A mostly helical surface that mixes leucines and valines with charged side chains and exposed backbone poses a double problem: a binder must cover the greasy parts without leaving polar groups buried and unpaired. The target here was an HTH arsR-type domain-containing protein from Ktedonospora formicarum, and the binder a 77-residue minibinder. All structures and binding effects below were computed, not measured.

Target sequence: MDRVARQLKALVDPFRLHLLQILAQANETLCVSEIVQRCTLAQPAISCHLCILRDMGLVGVTKQGAYAYYSVKAETLAEVGPWQTRHR

Starting binder: SPRIRIRDLIRMVRRGLREVAPSVPDEIIEEALSEFIEAVGGELDREIDEDEAERYAKYIILKVVMLLAEAARRAAQ

Folding the sequences together gives this model.
Amino acid sequence: MDRVARQLKALVDPFRLHLLQILAQANETLCVSEIVQRCTLAQPAISCHLCILRDMGLVGVTKQGAYAYYSVKAETLAEVGPWQTRHR
Amino acid sequence: SPRIRIRDLIRMVRRGLREVAPSVPDEIIEEALSEFIEAVGGELDREIDEDEAERYAKYIILKVVMLLAEAARRAAQ
Repeated sequence: MDRVARQLKALVDPFRLHLLQILAQANETLCVSEIVQRCTLAQPAISCHLCILRDMGLVGVTKQGAYAYYSVKAETLAEVGPWQTRHR
Repeated sequence: SPRIRIRDLIRMVRRGLREVAPSVPDEIIEEALSEFIEAVGGELDREIDEDEAERYAKYIILKVVMLLAEAARRAAQ
């Protein structure tokens, strides 16, 4: 119970959900400054939240020149075919 | 490791979303949950471990986010 609750609190975080929505709505990759421009919530350490999302497998990162670009990692949805992967 | 039923996970995710993201419409949450329930074959009493619970929670959250993005794009048209 406690571990599942902690995992959900990390996943169901109001600012990280906001970032995911920004990235999903953009339908393209965004650098940090573009993400900040779309944020309606004042939040320090946006890069830390993006790292957490990347580590959770929800956000992908691609470098183009000096900048990192972020997007929703939609293939994560394909990995969650829960009982189908066990039957294959 | 501890195990829960899929229906318990659904309750935990629904409650968490309503507590931390009250601006998300209930119909978006319920549509995402309906898609998840279909994906797991309606087996809501099946027990799952922590790794499965994390994977399923990620599925539900991404579905909510994708449905919100689609709704926002339609409103902009």

Each mutant was built on, and compared with, the best design so far, called the baseline. Substitutions always refer to the binder.

Leu62→Tyr, in helix 3, ranked lower. Leucine had rested against target Leu58, Thr76 and Leu77, whereas tyrosine met target Val72 and Ala74, and binder Tyr56 lost target Val80. The larger ring probably could not occupy the same space.

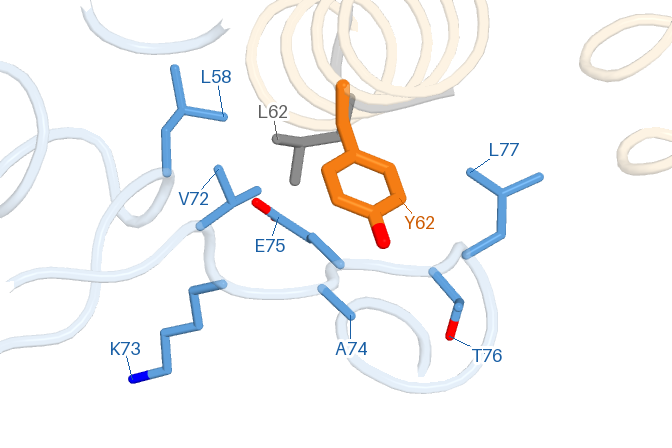
Leu62→Tyr, with the old side chain gray, the new one orange, and target residues including Leu58, Val72 and Leu77 blue. Here and below, any dashes link polar atoms that lie close in one sampled model; only those that persist from model to model count as bonds in the text.

Ala39→Gly, Glu50→His, Arg55→Met and Ile61→Asp together made a far poorer predicted binder. No reliable complex emerged, so only the old contacts offered clues. Ile61 had covered target Leu11 and Val12, an unwelcoming spot for a carboxylate, and Glu50 had formed a salt bridge with target Arg3. Either change may have contributed.

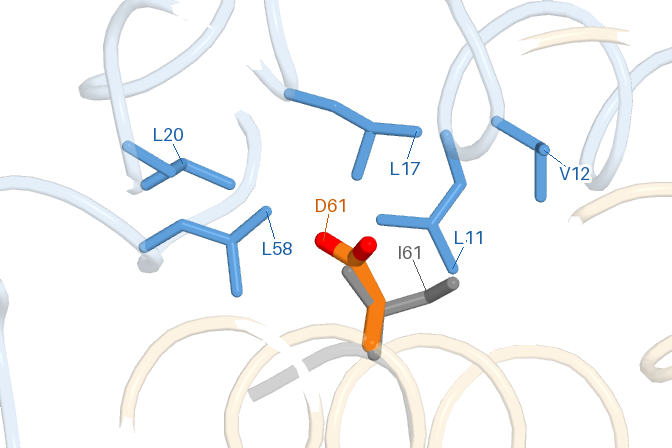
Ile61→Asp, overlaid on the baseline pose near target Leu11 and Val12.

Leu62→Gln ranked far lower. Glutamine kept target Leu58, reached Glu75 and hydrogen-bonded to the Lys73 backbone, but gave up Thr76 and Leu77. Binder Lys58 and Tyr59 also lost target Leu11 and Val80, respectively. The hydrogen bond apparently did not repay the lost hydrophobic packing.

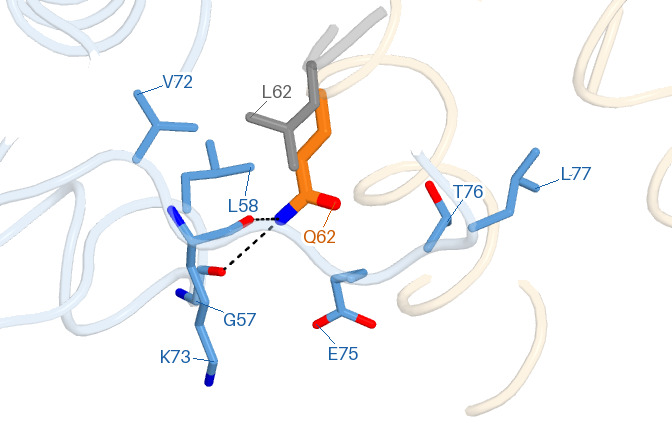
Leu62→Gln beside target Leu58, Lys73 and Glu75.

Arg46→Leu gave a better predicted binder and became the baseline. This loop arginine had only grazed target Pro82, leucine found no consistent partner, and binder Ile61 loosened against target Leu11. The contacts did not explain the gain.

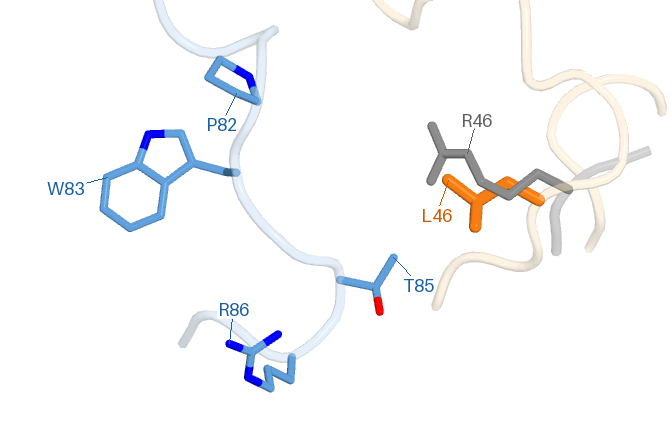
Arg46→Leu near target Pro82, Trp83 and Arg86.

Val65→Ala ranked higher and was carried forward. Both side chains met target Leu20 from helix 3, but with alanine, the neighboring binder Val64 also reached target Leu17. Trimming the branched side chain may have let the helix settle closer, and alanine is also a better helix former.

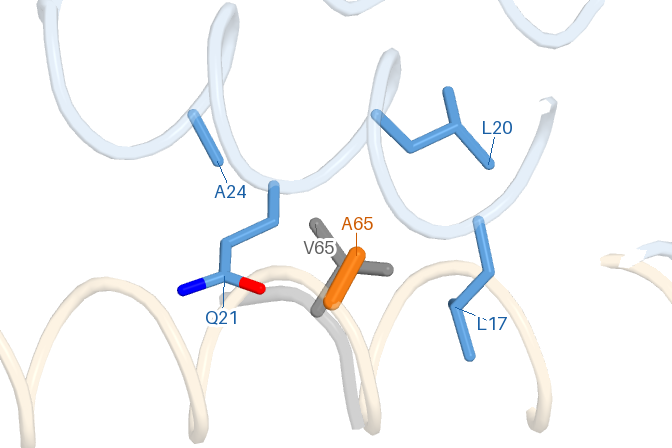
Val65→Ala facing target Leu17 and Leu20.

With Val24→Ile, Glu43→Gln, Glu54→Phe and Lys58→Ile, the design ranked far lower. Little changed at loop positions 24 and 43. In helix 3, Glu54 had made a salt bridge to target Arg3 and a hydrogen bond to target Gln7, while phenylalanine merely brushed Gln7. Ile58 retained target Leu11 and Leu58 but lost lysine's packing and backbone hydrogen bond with target Met56. The binder's aromatic contacts with target Val80 also disappeared, and these losses plausibly outweighed new contacts with target Asp13 and Pro82.

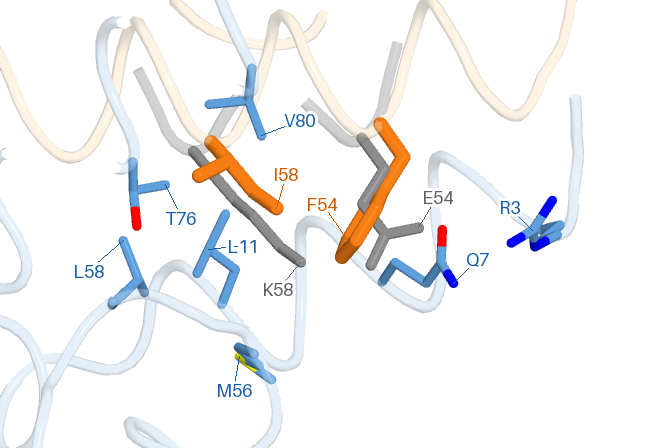
Lys58→Ile and Glu54→Phe with target Arg3, Gln7, Leu11 and Met56.

Val24→Leu, Glu43→Tyr, Leu46→Lys and Arg73→His produced a much poorer predicted binder. Leu24 stayed marginal and Tyr43 gained target Trp83, but Lys46 lost the contact with target Arg86 that leucine made in this baseline. Arg73 had hydrogen-bonded to the backbone of target Ala24 and Gln25, which the shorter histidine probably could not reach. Its share of the damage was not isolated.

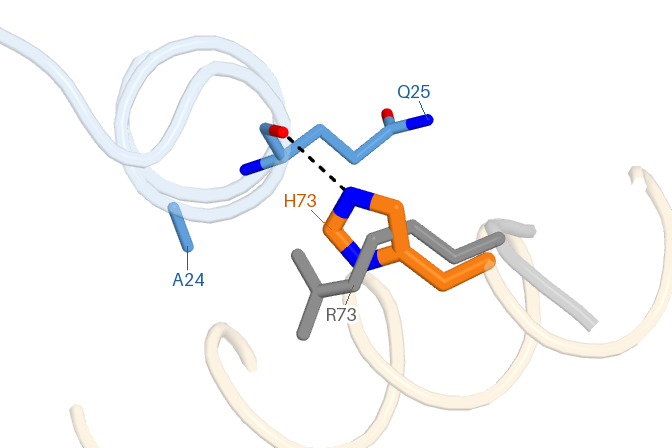
Arg73→His next to target Ala24 and Gln25.

Val20→Glu, Glu54→Ile, Tyr59→Phe and Ile61→Val ranked higher, and all four entered the baseline. Glu20, in helix 1, kept target Val12 and added a salt bridge to target Lys9. Ile54 traded polar bonds for packing along target Arg3, Val4 and Gln7, so glutamate was dispensable there in this setting. Phe59 held target Leu77 and Val80 without the hydroxyl, and Val61 sat against target Leu11, where isoleucine had been loose. The new charge pair and closer nonpolar fit could both have helped.

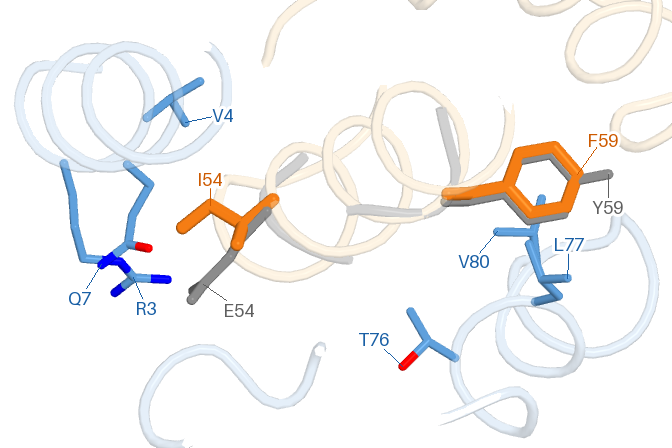
Glu54→Ile and Tyr59→Phe with target Arg3, Gln7, Leu77 and Val80.

Arg3→Thr left the ranking essentially unchanged and was not kept. The binder's N-terminal loop lost some contact with target Met1, and binder Arg73 stopped packing against target Gln25, apparently at little cost.

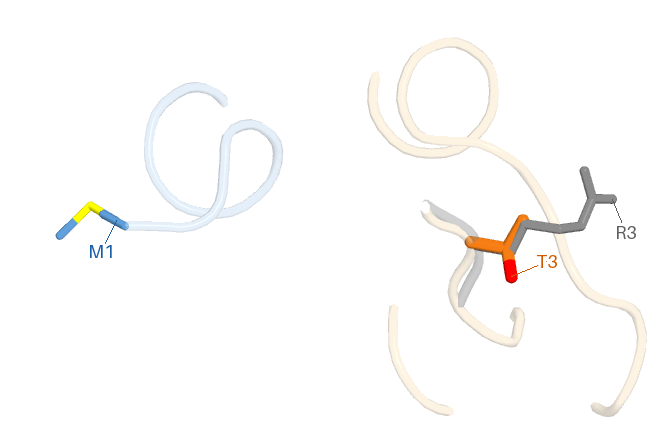
Binder Arg3→Thr near target Met1.

The mutant carrying Glu50→Ser, Leu62→Gln, Ala72→Arg and Arg73→Glu was a poorer predicted binder. Gln62 again exchanged hydrophobic partners, including target Leu77, for backbone hydrogen bonding. Ser50 lost the hydrogen bond to target Met1, and Glu73 lost those to target Ala24 and Gln25. Arg72 gained packing against target Gln25, seemingly too little to compensate.

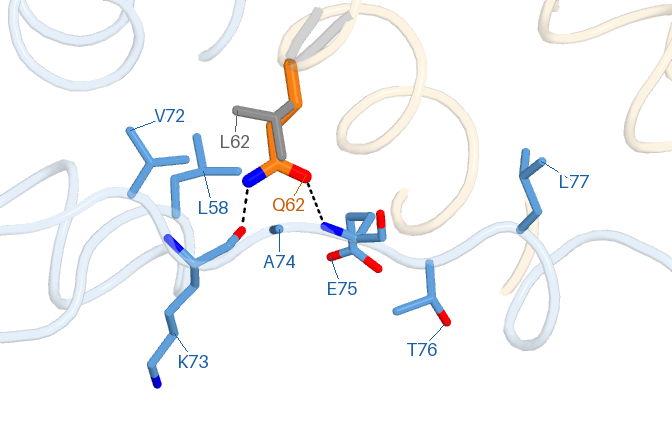
Leu62→Gln among target Val72, Lys73, Glu75 and Leu77.

Ile4→Gln, Leu62→Lys, Lys63→Gln and Ala69→Met ranked far lower, and the binder could not be placed with confidence. Previously, Ile4 had touched target Met1, Leu62 and Lys63 had both met target Leu77, and Ala69 had fitted against target Ala24 and Gln25. Charge at 62 and bulk at 69 were plausible causes.

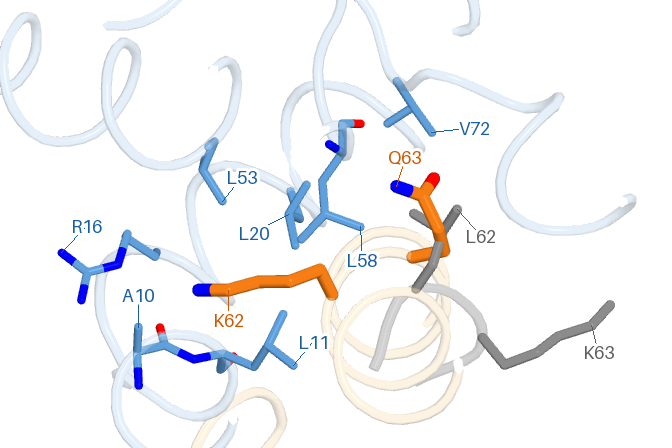
Leu62→Lys and Lys63→Gln, overlaid on the baseline pose with target Leu11, Leu20, Leu58 and Val72.

Glu43→Arg ranked about level, so the baseline stood. Neither side chain engaged the target consistently, which probably explains why this loop tolerated a charge reversal.

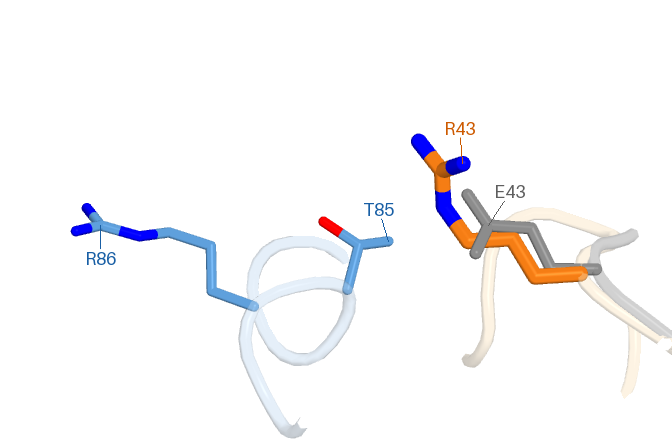
Glu43→Arg with target Thr85 and Arg86.

Combining Glu20→Val, Ala53→Thr, Leu68→Met and Ala69→Glu gave a far poorer predicted binder, with no dependable bound structure. Valine could not keep the salt bridge to target Lys9. The other substitutions altered residues that had rested on target Val4, Gln21, and Ala24 and Gln25, respectively. Crowding at binder position 69 was again a suspect, though unproven.

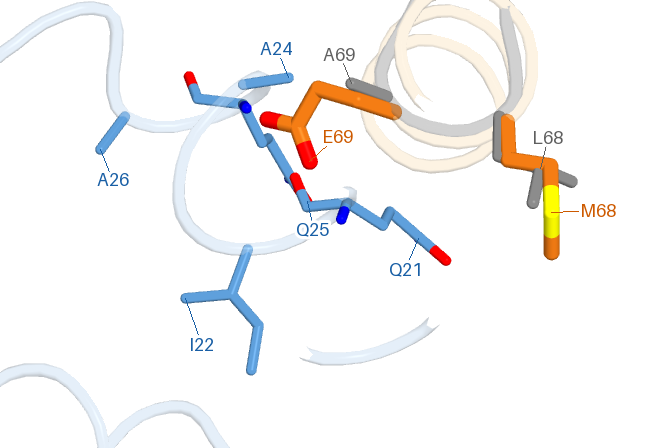
Ala69→Glu and Leu68→Met, overlaid on the baseline pose beside target Gln21, Ala24 and Gln25.

Leu17→Val, Asp51→Ala, Leu62→Phe and Ala72→Gly ranked lower. Val17 still met target Val12, and Phe62 kept leucine's partners while adding target Lys73 and Ala74. However, Ala51 lost a salt bridge to target Arg3, and glycine at the peripheral position 72 may have destabilized helix 3. Broader contact at one position did not guarantee a better design.

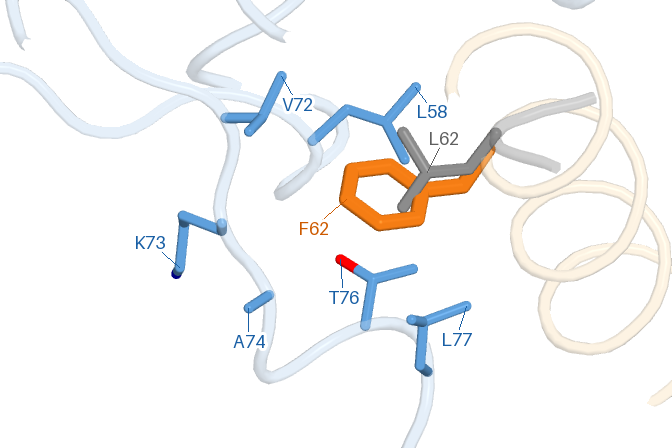
Leu62→Phe against target Val72, Lys73, Ala74 and Leu77.

Ile48→Val, Ala53→Ile, Lys58→Phe and Lys63→Tyr yielded a much poorer predicted binder. Position 48 stayed off the interface, Ile53 kept target Val4, and position 63 switched from target Leu77 to Trp83. Phe58 preserved lysine's packing partners but could not hydrogen-bond to the target Met56 backbone. That loss, shared with the earlier Ile58 mutant, suggested that lysine's amino group mattered. New salt bridges to target Arg86 did not rescue the design.

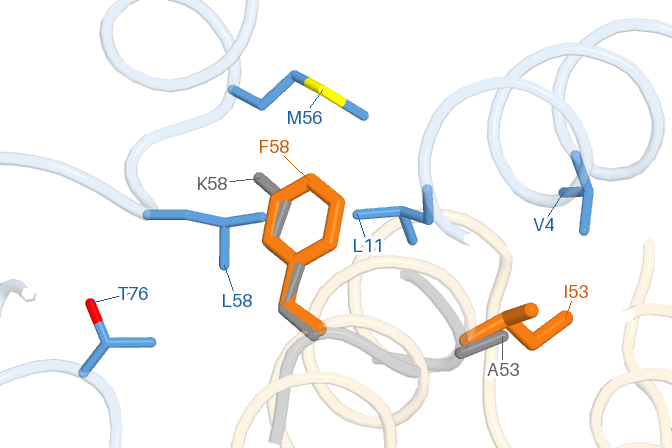
Lys58→Phe and Ala53→Ile with target Val4, Leu11 and Met56.

Met12→Leu, Ala21→Asn, Glu43→Arg and Ala57→Met ranked higher and were adopted together. Ala57 had scarcely reached target Leu8 and Leu11, while methionine extended from helix 3 across target Val4, Gln7, Leu8 and Leu11. Loop residue Asn21 kept target Pro14 and added target Leu17 and a hydrogen bond to the target Val12 backbone. These gains presumably outweighed Leu12's weaker contact with target Leu8 and the withdrawal of binder Ala53 and Ile54 from target Val4. Arg43, neutral on its own, still had no regular partner.

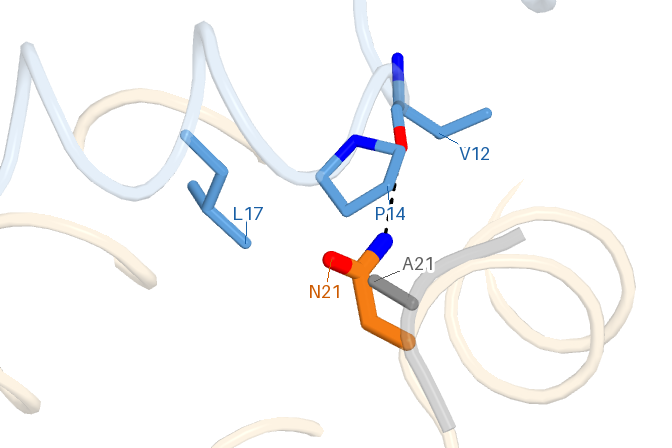
Ala21→Asn beside target Val12, Pro14 and Leu17.

That mutant was the best overall, a far better predicted binder than the start, with a confidently modelled interface. It carried Met12→Leu, Val20→Glu, Ala21→Asn, Glu43→Arg, Arg46→Leu, Glu54→Ile, Ala57→Met, Tyr59→Phe, Ile61→Val and Val65→Ala.

Final binder: SPRIRIRDLIRLVRRGLREENPSVPDEIIEEALSEFIEAVGGRLDLEIDEDEAIRYMKFIVLKVAMLLAEAARRAAQ

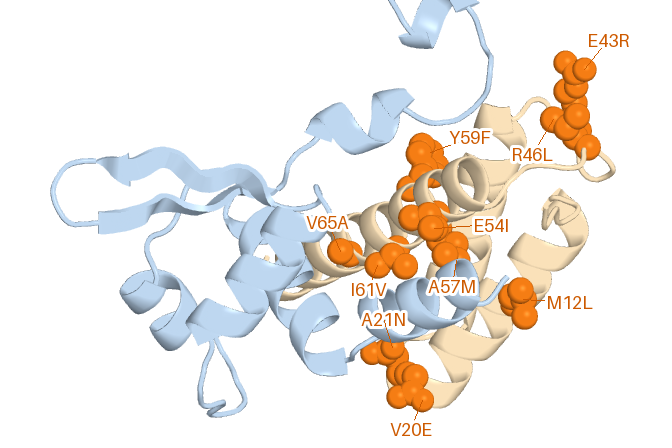
The final complex, with the target pale blue, the binder pale orange, and side chains that differ from the start as orange spheres.

For this target, the predictions favored a closely fitted nonpolar face on binder helix 3: Met57 and Val61 against target Leu11, an aromatic residue at 59 against target Leu77 and Val80, and leucine at 62 against target Val72, Thr76 and Leu77. Alanine suited position 65 and, less certainly, 69.

Around that face, they favored polar side chains that reached the target's backbone: binder Lys58 to Met56, Arg73 to Ala24 and Gln25, and Asn21 to Val12. Acidic binder residues at 50 and 51 complemented target Arg3. These preferences were inferred from combined substitutions. The clearest things to avoid were glutamine and tyrosine at 62, each of which ranked lower on its own. Charge at 61 or 62, bulk at 69, and removal of the hydrogen-bond donors at 58 or 73 appeared only in poorer predicted binders, though always alongside other changes.